# A minibinder for the strand edge of an aspartyl protease

An exposed strand offers backbone hydrogen bonds, but water already satisfies them. How can a small protein displace that water while also fitting a neighbouring helix and charged loops? That was the problem posed by this site on a retroviral aspartyl protease from a Chloroflexota bacterium.

The target sequence, possibly one domain of the protein: MGLFRQQIEVANLDRETSLQISAVVDTGSFYMMLPTHVLRALRVEPLDSRVFELADGSLVEMEYGHVWVTIGDQRIITIVTFGDNEGPSLLGAYTLEGLALAVDPVGERLVPRTLLLV

The starting minibinder, 69 residues long: SYNITIVLDENLSEEDYELIYEIAEQAKKQSKEDLLVYLRKLKEEVADNPKMQKILERLIAQVERLIAQ

This is the structural model for those sequences.
């Protein structure tokens, strides 16, 4: 079983312009990460910087902000980290949970799920 | 106002992202009709950039549909 790609639509909170991009679904990552030039093209401003722990336990300081993310008919405002310009677009577990989506590990696709309230 | 979606190809250059930024700026400021004029002019200016040609062809078609509504 490996990582798979998902077409996503990302927008600044004003939603006047959206970008459609291919992101890697990586449940080993918690937050969405996008290359900084993608976020700049959307005119997303960083809110602050923070130290994040990566899946391998290493630490990194990154700027973060908020974007609308849409997959199919589901959309939510989510935290996005400002990644390297040449780095990957990653769709993480926090964003998937907010979209009411889970990974089908056998089919390597996203499937609907019921959100947890508690 | 109106909304556009720009469908990006993979492996765009930094110059390509600067063009995407500029397109987004124009979309915010211009009418659909003026944006279409801008996009057609840009497509001519970047005739030797196949990734931008694909992006612009798709976006121009989208804006034409928005105008026709």

All structures and binding changes here were computed, not measured. In the starting model, the binder's strand paired with the target's, and its first helix lay against the target's helix. Each candidate added mutations to the best design so far. Residues belong to the binder unless marked as the target's.

## The paired strand and its flanks

The first candidate was p.Glu14Phe + p.Glu18Lys + p.Glu25Arg. Glu14 had hydrogen-bonded to target His37 and Asn85, Glu18 had no steady partner, and Glu25 had a salt bridge to target Arg43. Together, the mutations were predicted to weaken binding. Phe14 rested against target His37, while neither new positive residue found a partner. The lost polar contacts may explain the cost.

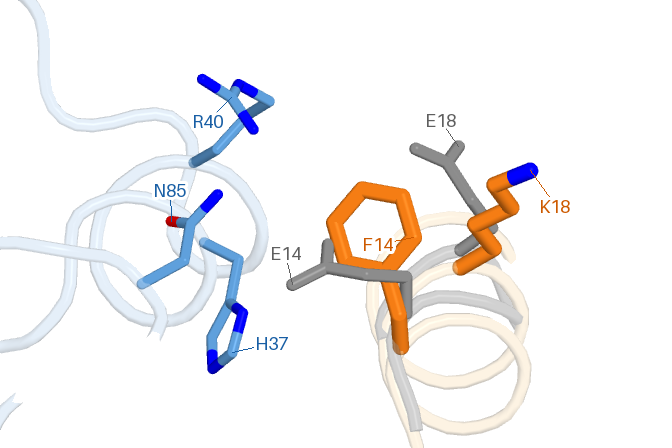
Mutations p.Glu14Phe + p.Glu18Lys, with old side chains gray, new ones orange, and target His37, Arg40 and Asn85 blue. In every panel, a dashed line is a polar contact in that particular model; the text counts only contacts that most of the models share.

Next came p.Ile4Met. Ile4 had touched target Thr17 and formed backbone hydrogen bonds with target Glu16 and Ser18. This was predicted to destabilize the complex severely. The binder shifted, Met4 held no steady contact, and Asn3 and Thr5 lost theirs. Isoleucine's branching near the backbone probably helped hold the strand in place.

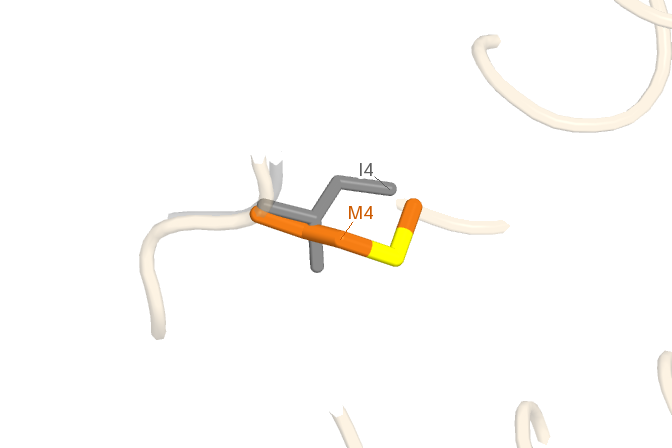
Mutation p.Ile4Met, with the old binder laid onto the new pose.

Mutation p.Leu8Ile changed a residue that lay against target Leu19 and Ile21 and bonded to the backbone of target Gln20. It was predicted to strengthen binding and was carried forward. Ile8 kept all but the target Ile21 contact, and Glu10 lost its salt bridge to target Arg5. The contacts did not explain the gain, though isoleucine's preference for strands might.

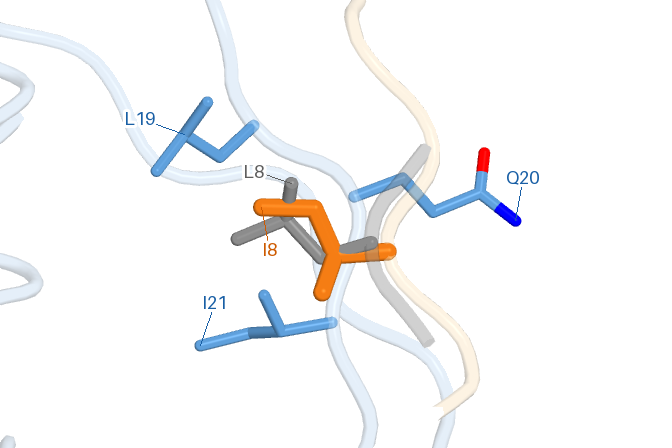
Mutation p.Leu8Ile beside target Leu19, Gln20 and Ile21.

In p.Asn3Arg + p.Gln30Ser + p.Lys41Arg, only Asn3, just before the strand, had reached the target, grazing its Arg15 and Glu16. The trio was predicted to stabilize the complex and became the best design so far. Arg3 sat near the similarly charged target Arg15, and the others stayed out of contact, leaving the gain unexplained.

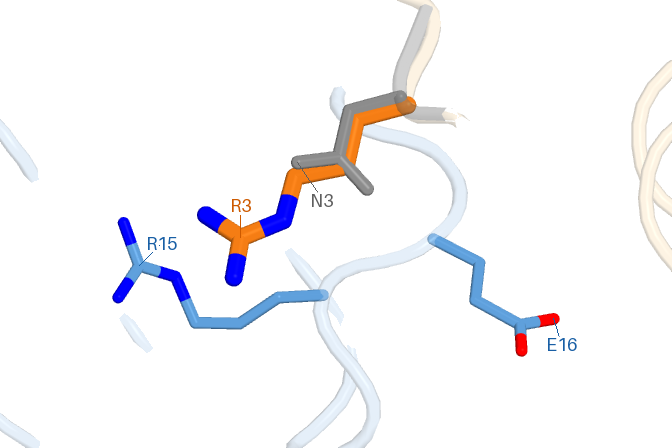
Mutation p.Asn3Arg near target Arg15 and Glu16.

## The helix face and the strand alongside

Within the first helix, p.Ile20Lys replaced a side chain resting on target Ala41. The change was predicted to weaken binding sharply, and the binder could no longer be placed reliably. A charge was probably hard to accommodate at this nonpolar contact.

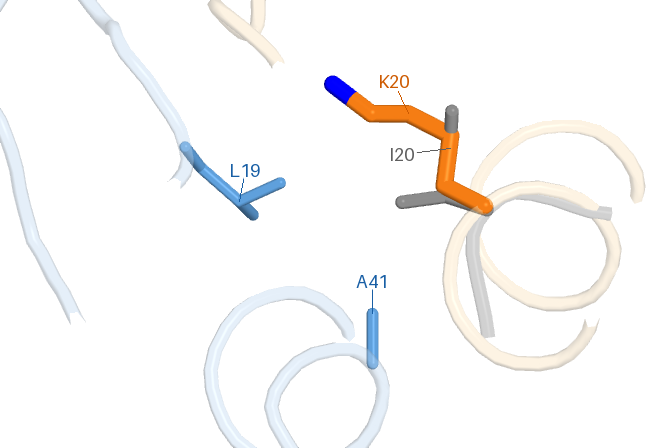
Mutation p.Ile20Lys laid onto the earlier pose, with target Leu19 and Ala41.

Candidate p.Val7Thr + p.Glu14Leu + p.Tyr21Trp altered Val7's contact with target Gln20, Glu14's hydrogen bond to target Asn85, and Tyr21's packing against target Ala41 and Arg43. It was predicted to destabilize the complex. Thr7 and Trp21 kept those partners, while Leu14 leaned on target His37. The missing hydrogen bond was one possible cause.

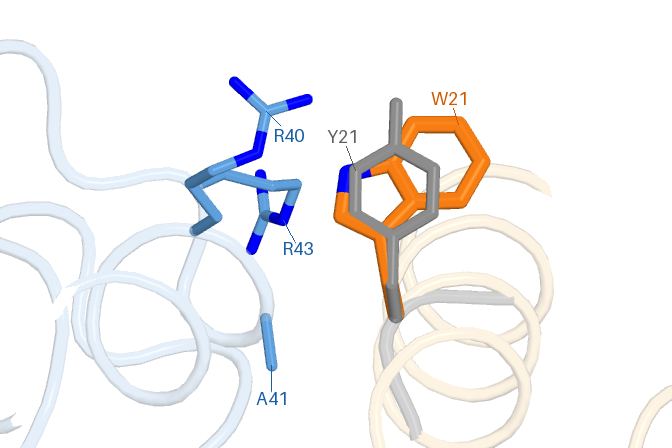
Mutation p.Tyr21Trp with target Arg40, Ala41 and Arg43.

Then came p.Ile4Leu + p.Ile8Leu + p.Tyr21Glu. The isoleucines had touched target Thr17 and Leu19, respectively, and the tyrosine target Ala41 and Arg43. This combination was predicted to weaken binding. Backbone pairing survived, but Leu4 lost target Thr17, Leu8 regained target Ile21, and Glu21 met target Arg40 and Ala41. Two leucines may have suited the strand less well.

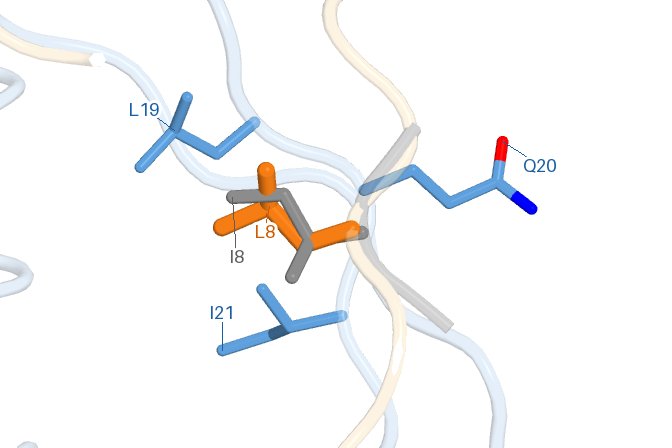
Mutation p.Ile8Leu beside target Leu19, Gln20 and Ile21.

Candidate p.Ile6Pro + p.Tyr21Arg + p.Ala24Gly reached the strand's centre, where Ile6 touched target Thr17 and Leu19 and paired with target Ser18 and Gln20. Tyr21 had met target Ala41 and Arg43, and Ala24 target Thr17. The set was predicted to destabilize the complex greatly. Pro6 lost its bond to target Ser18, Ile4 came unpaired, Gly24 lost contact, and Arg21 approached the positive target Arg43. Proline lacks an amide hydrogen, which plausibly helped unzip the strand.

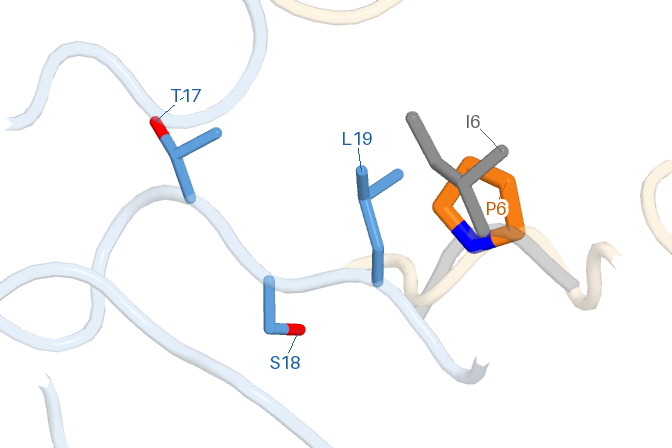
Mutation p.Ile6Pro opposite target Thr17, Ser18 and Leu19.

Before p.Arg3Met + p.Ile8Leu + p.Glu14Pro, the three residues had faced target Arg15, Leu19 and Asn85, respectively. Replacing them was predicted to weaken binding greatly. Met3 touched target Arg15, Leu8 added target Ile21, and Pro14 met target His37 without a hydrogen bond. Proline may have disturbed the helix, compounding the reversal at position 8.

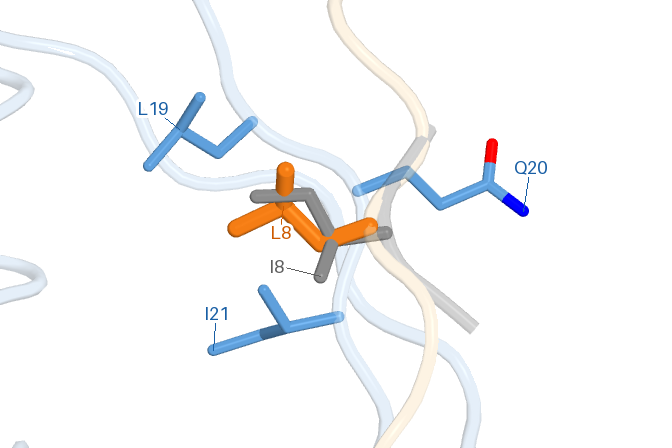
Mutation p.Ile8Leu with target Leu19, Gln20 and Ile21.

With p.Val7Asn + p.Ile8Glu + p.Tyr21Gln, the old packing partners were target Gln20 for Val7, target Leu19 for Ile8, and target Ala41 and Arg43 for Tyr21. The mutations were predicted to destabilize the complex severely. Glu8 traded target Leu19 for Ile21, Gln21 traded target Arg43 for Arg40, and Glu25 lost its salt bridge. A more polar strand probably matched the target's nonpolar side chains poorly.

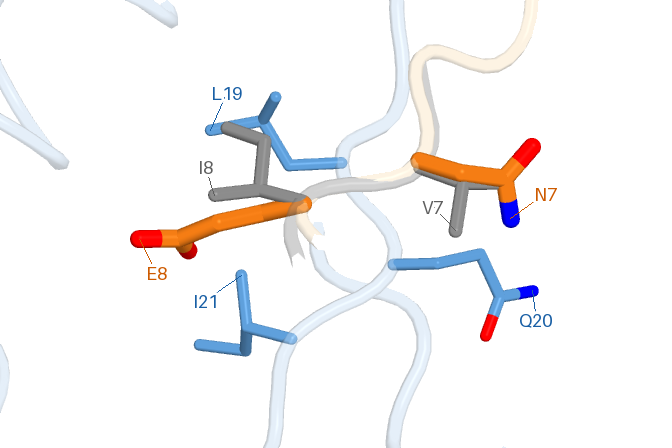
Mutations p.Val7Asn + p.Ile8Glu opposite target Leu19, Gln20 and Ile21.

## The helix near target Thr17

In p.Glu22Ala + p.Ala24Gly + p.Gln26Phe, only Ala24 had a steady partner, target Thr17. Predicted binding stayed about the same. Gly24 just brushed that threonine, and Ala22 and Phe26 made no lasting contact, suggesting that little depended on these side chains.

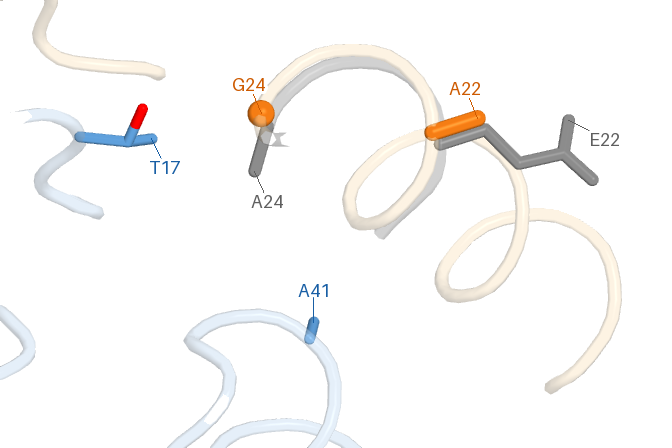
Mutations p.Glu22Ala + p.Ala24Gly with target Thr17 and Ala41.

On its own, p.Ala24Gly removed the same methyl group from beside target Thr17. The complex was predicted to be about as stable as before. Gly24 grazed target Thr17 and Arg43, and Lys28 lost its salt bridge to target Asp14. Neither methyl nor bridge seemed essential.

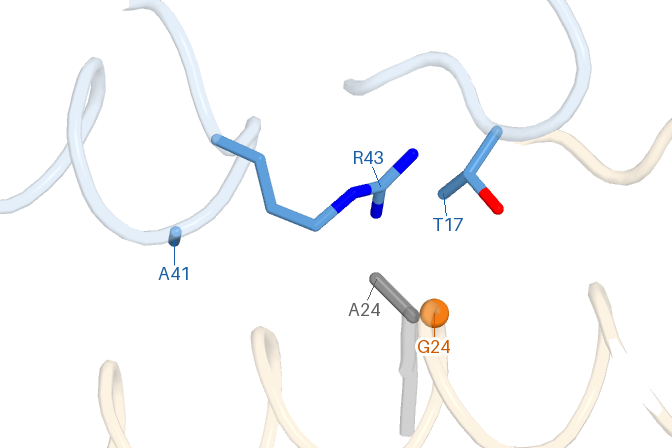
Mutation p.Ala24Gly with target Thr17, Ala41 and Arg43.

Candidate p.Glu18Asp + p.Ala24Gly + p.Glu57Lys changed that alanine and two glutamates without steady target partners. It left predicted binding essentially unchanged. Gly24 again skimmed target Thr17 and Arg43, while Asp18 and Lys57 stayed uninvolved, probably explaining the tolerance. None of these glycine variants was kept.

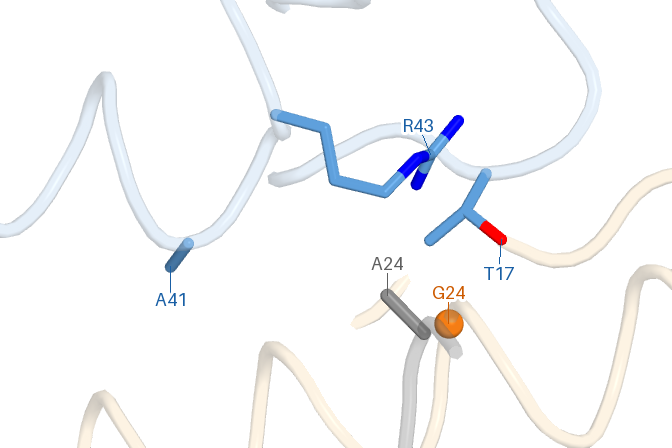
Mutation p.Ala24Gly near target Thr17, Ala41 and Arg43.

## The strand and the helix-to-helix contact

In p.Arg3Phe + p.Val7Leu + p.Tyr17Phe, Arg3 had been near target Arg15, Val7 against target Gln20, and Tyr17 against target His37 and Val38. The changes were predicted to weaken binding sharply. Yet Leu7 and Phe17 kept their partners, and Phe3 spread over target Arg15, Glu16 and Ser18. Lys28 lost its bridge to target Asp14, but that loss had been tolerated before, so the contacts offered no clear explanation.

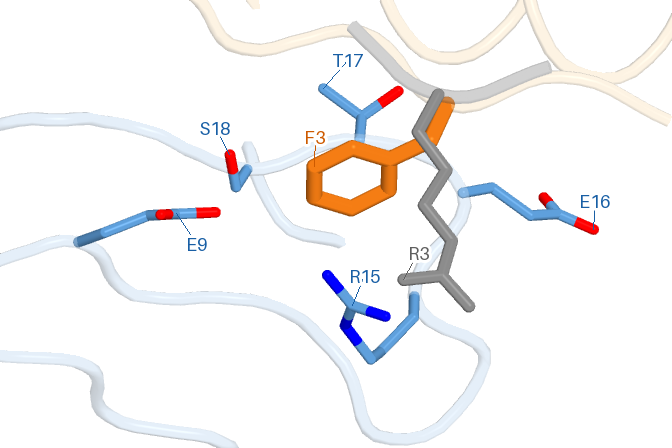
Mutation p.Arg3Phe with target Glu9, Arg15, Glu16, Thr17 and Ser18.

Mutation p.Ile4Glu returned to the residue that touched target Thr17 and paired with target Glu16 and Ser18. It was predicted to destabilize the complex greatly, and no dependable arrangement emerged. Like methionine, glutamate lacks the branching that this position apparently needed.

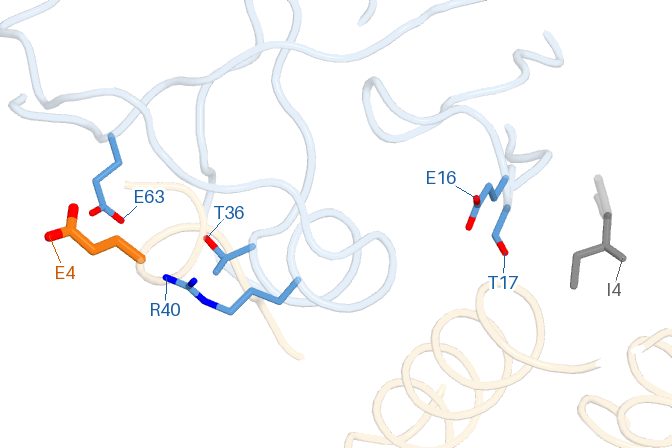
Mutation p.Ile4Glu laid onto the earlier pose, with target Glu16, Thr17, Thr36, Arg40 and Glu63.

Next, p.Glu25Asp shortened the side chain bridging to target Arg43. Predicted stability hardly moved, and Glu25 was retained. Aspartate preserved both packing and salt bridge, suggesting that charge mattered more than length.

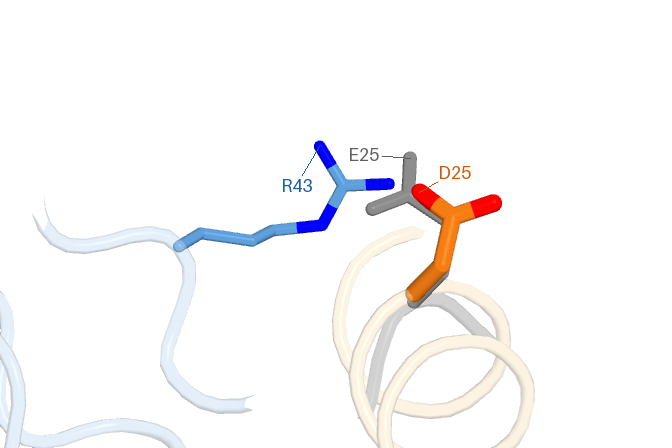
Mutation p.Glu25Asp beside target Arg43.

Candidate p.Ile6Leu + p.Tyr17Gln + p.Glu25Asp combined that shortening with changes to Ile6, against target Thr17 and Leu19, and Tyr17, against target His37 and Val38. It was predicted to weaken binding severely, leaving the binder's placement uncertain. Since Asp25 alone had been tolerated, suspicion fell on position 6, position 17 or both.

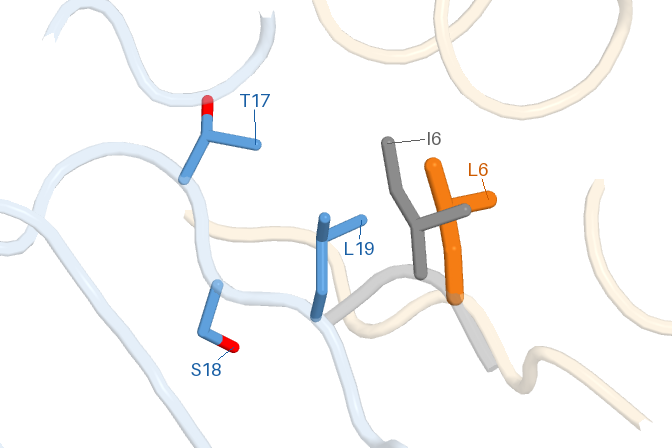
Mutation p.Ile6Leu opposite target Thr17, Ser18 and Leu19.

Mutation p.Tyr21Glu replaced the ring lying against target Ala41 and Arg43. Binding was predicted to remain much the same, and the change was not kept. Glu21 held both contacts and added a salt bridge to target Arg43, perhaps compensating for the ring.

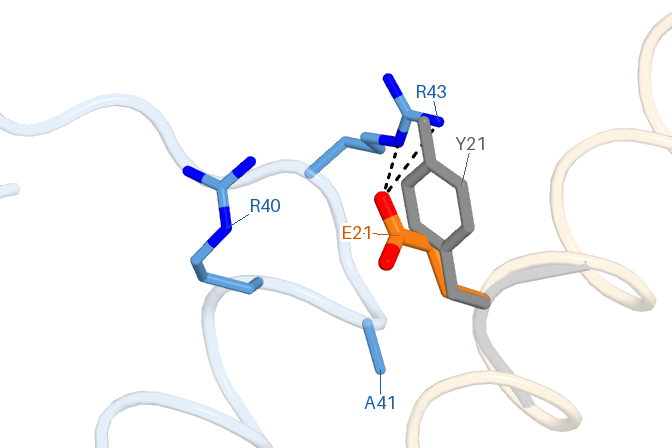
Mutation p.Tyr21Glu with target Arg40, Ala41 and Arg43.

## The whole interface

The best design overall carried p.Asn3Arg + p.Leu8Ile + p.Gln30Ser + p.Lys41Arg. Together, these mutations were predicted to strengthen binding greatly over the start, with a confidently modelled interface.

Its sequence: SYRITIVIDENLSEEDYELIYEIAEQAKKSSKEDLLVYLRRLKEEVADNPKMQKILERLIAQVERLIAQ

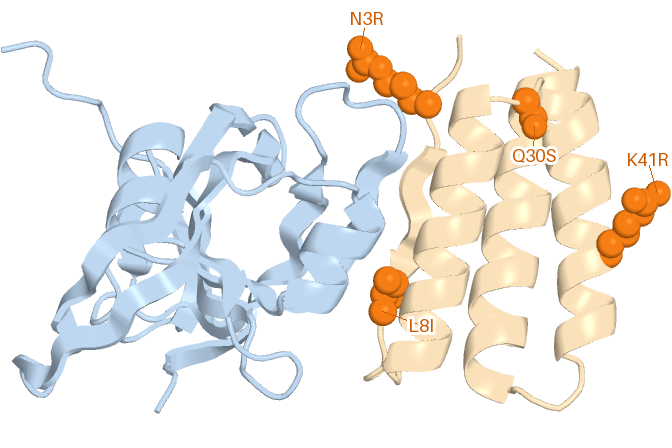
The final complex, with the target pale blue, the binder pale orange, and side chains that differ from the start as orange spheres.

Above all, the predictions favored a binder strand paired with target Glu16, Ser18 and Gln20, presenting isoleucines at positions 4, 6 and 8 to target Thr17 and Leu19. Single mutations supported Ile4 and Ile8, whereas Ile6 was changed only in combinations.

On the helix, they favored nonpolar Ile20 against target Ala41. Less directly, they supported Tyr17 against target His37 and Val38, Glu14 bonding to target Asn85, and either acidic residue at position 25 facing target Arg43. Position 21 accepted tyrosine or glutamate, and position 24 alanine or glycine. Arg3, Ser30 and Arg41 earned their place only as a group.

The predictions argued against charge at positions 4 and 20 and, more tentatively, against charge at position 8 or proline at 6 or 14. Even nonpolar replacements for the strand's isoleucines fared worse, so the modelled preference appeared to be for their branched shape as well as their hydrophobicity.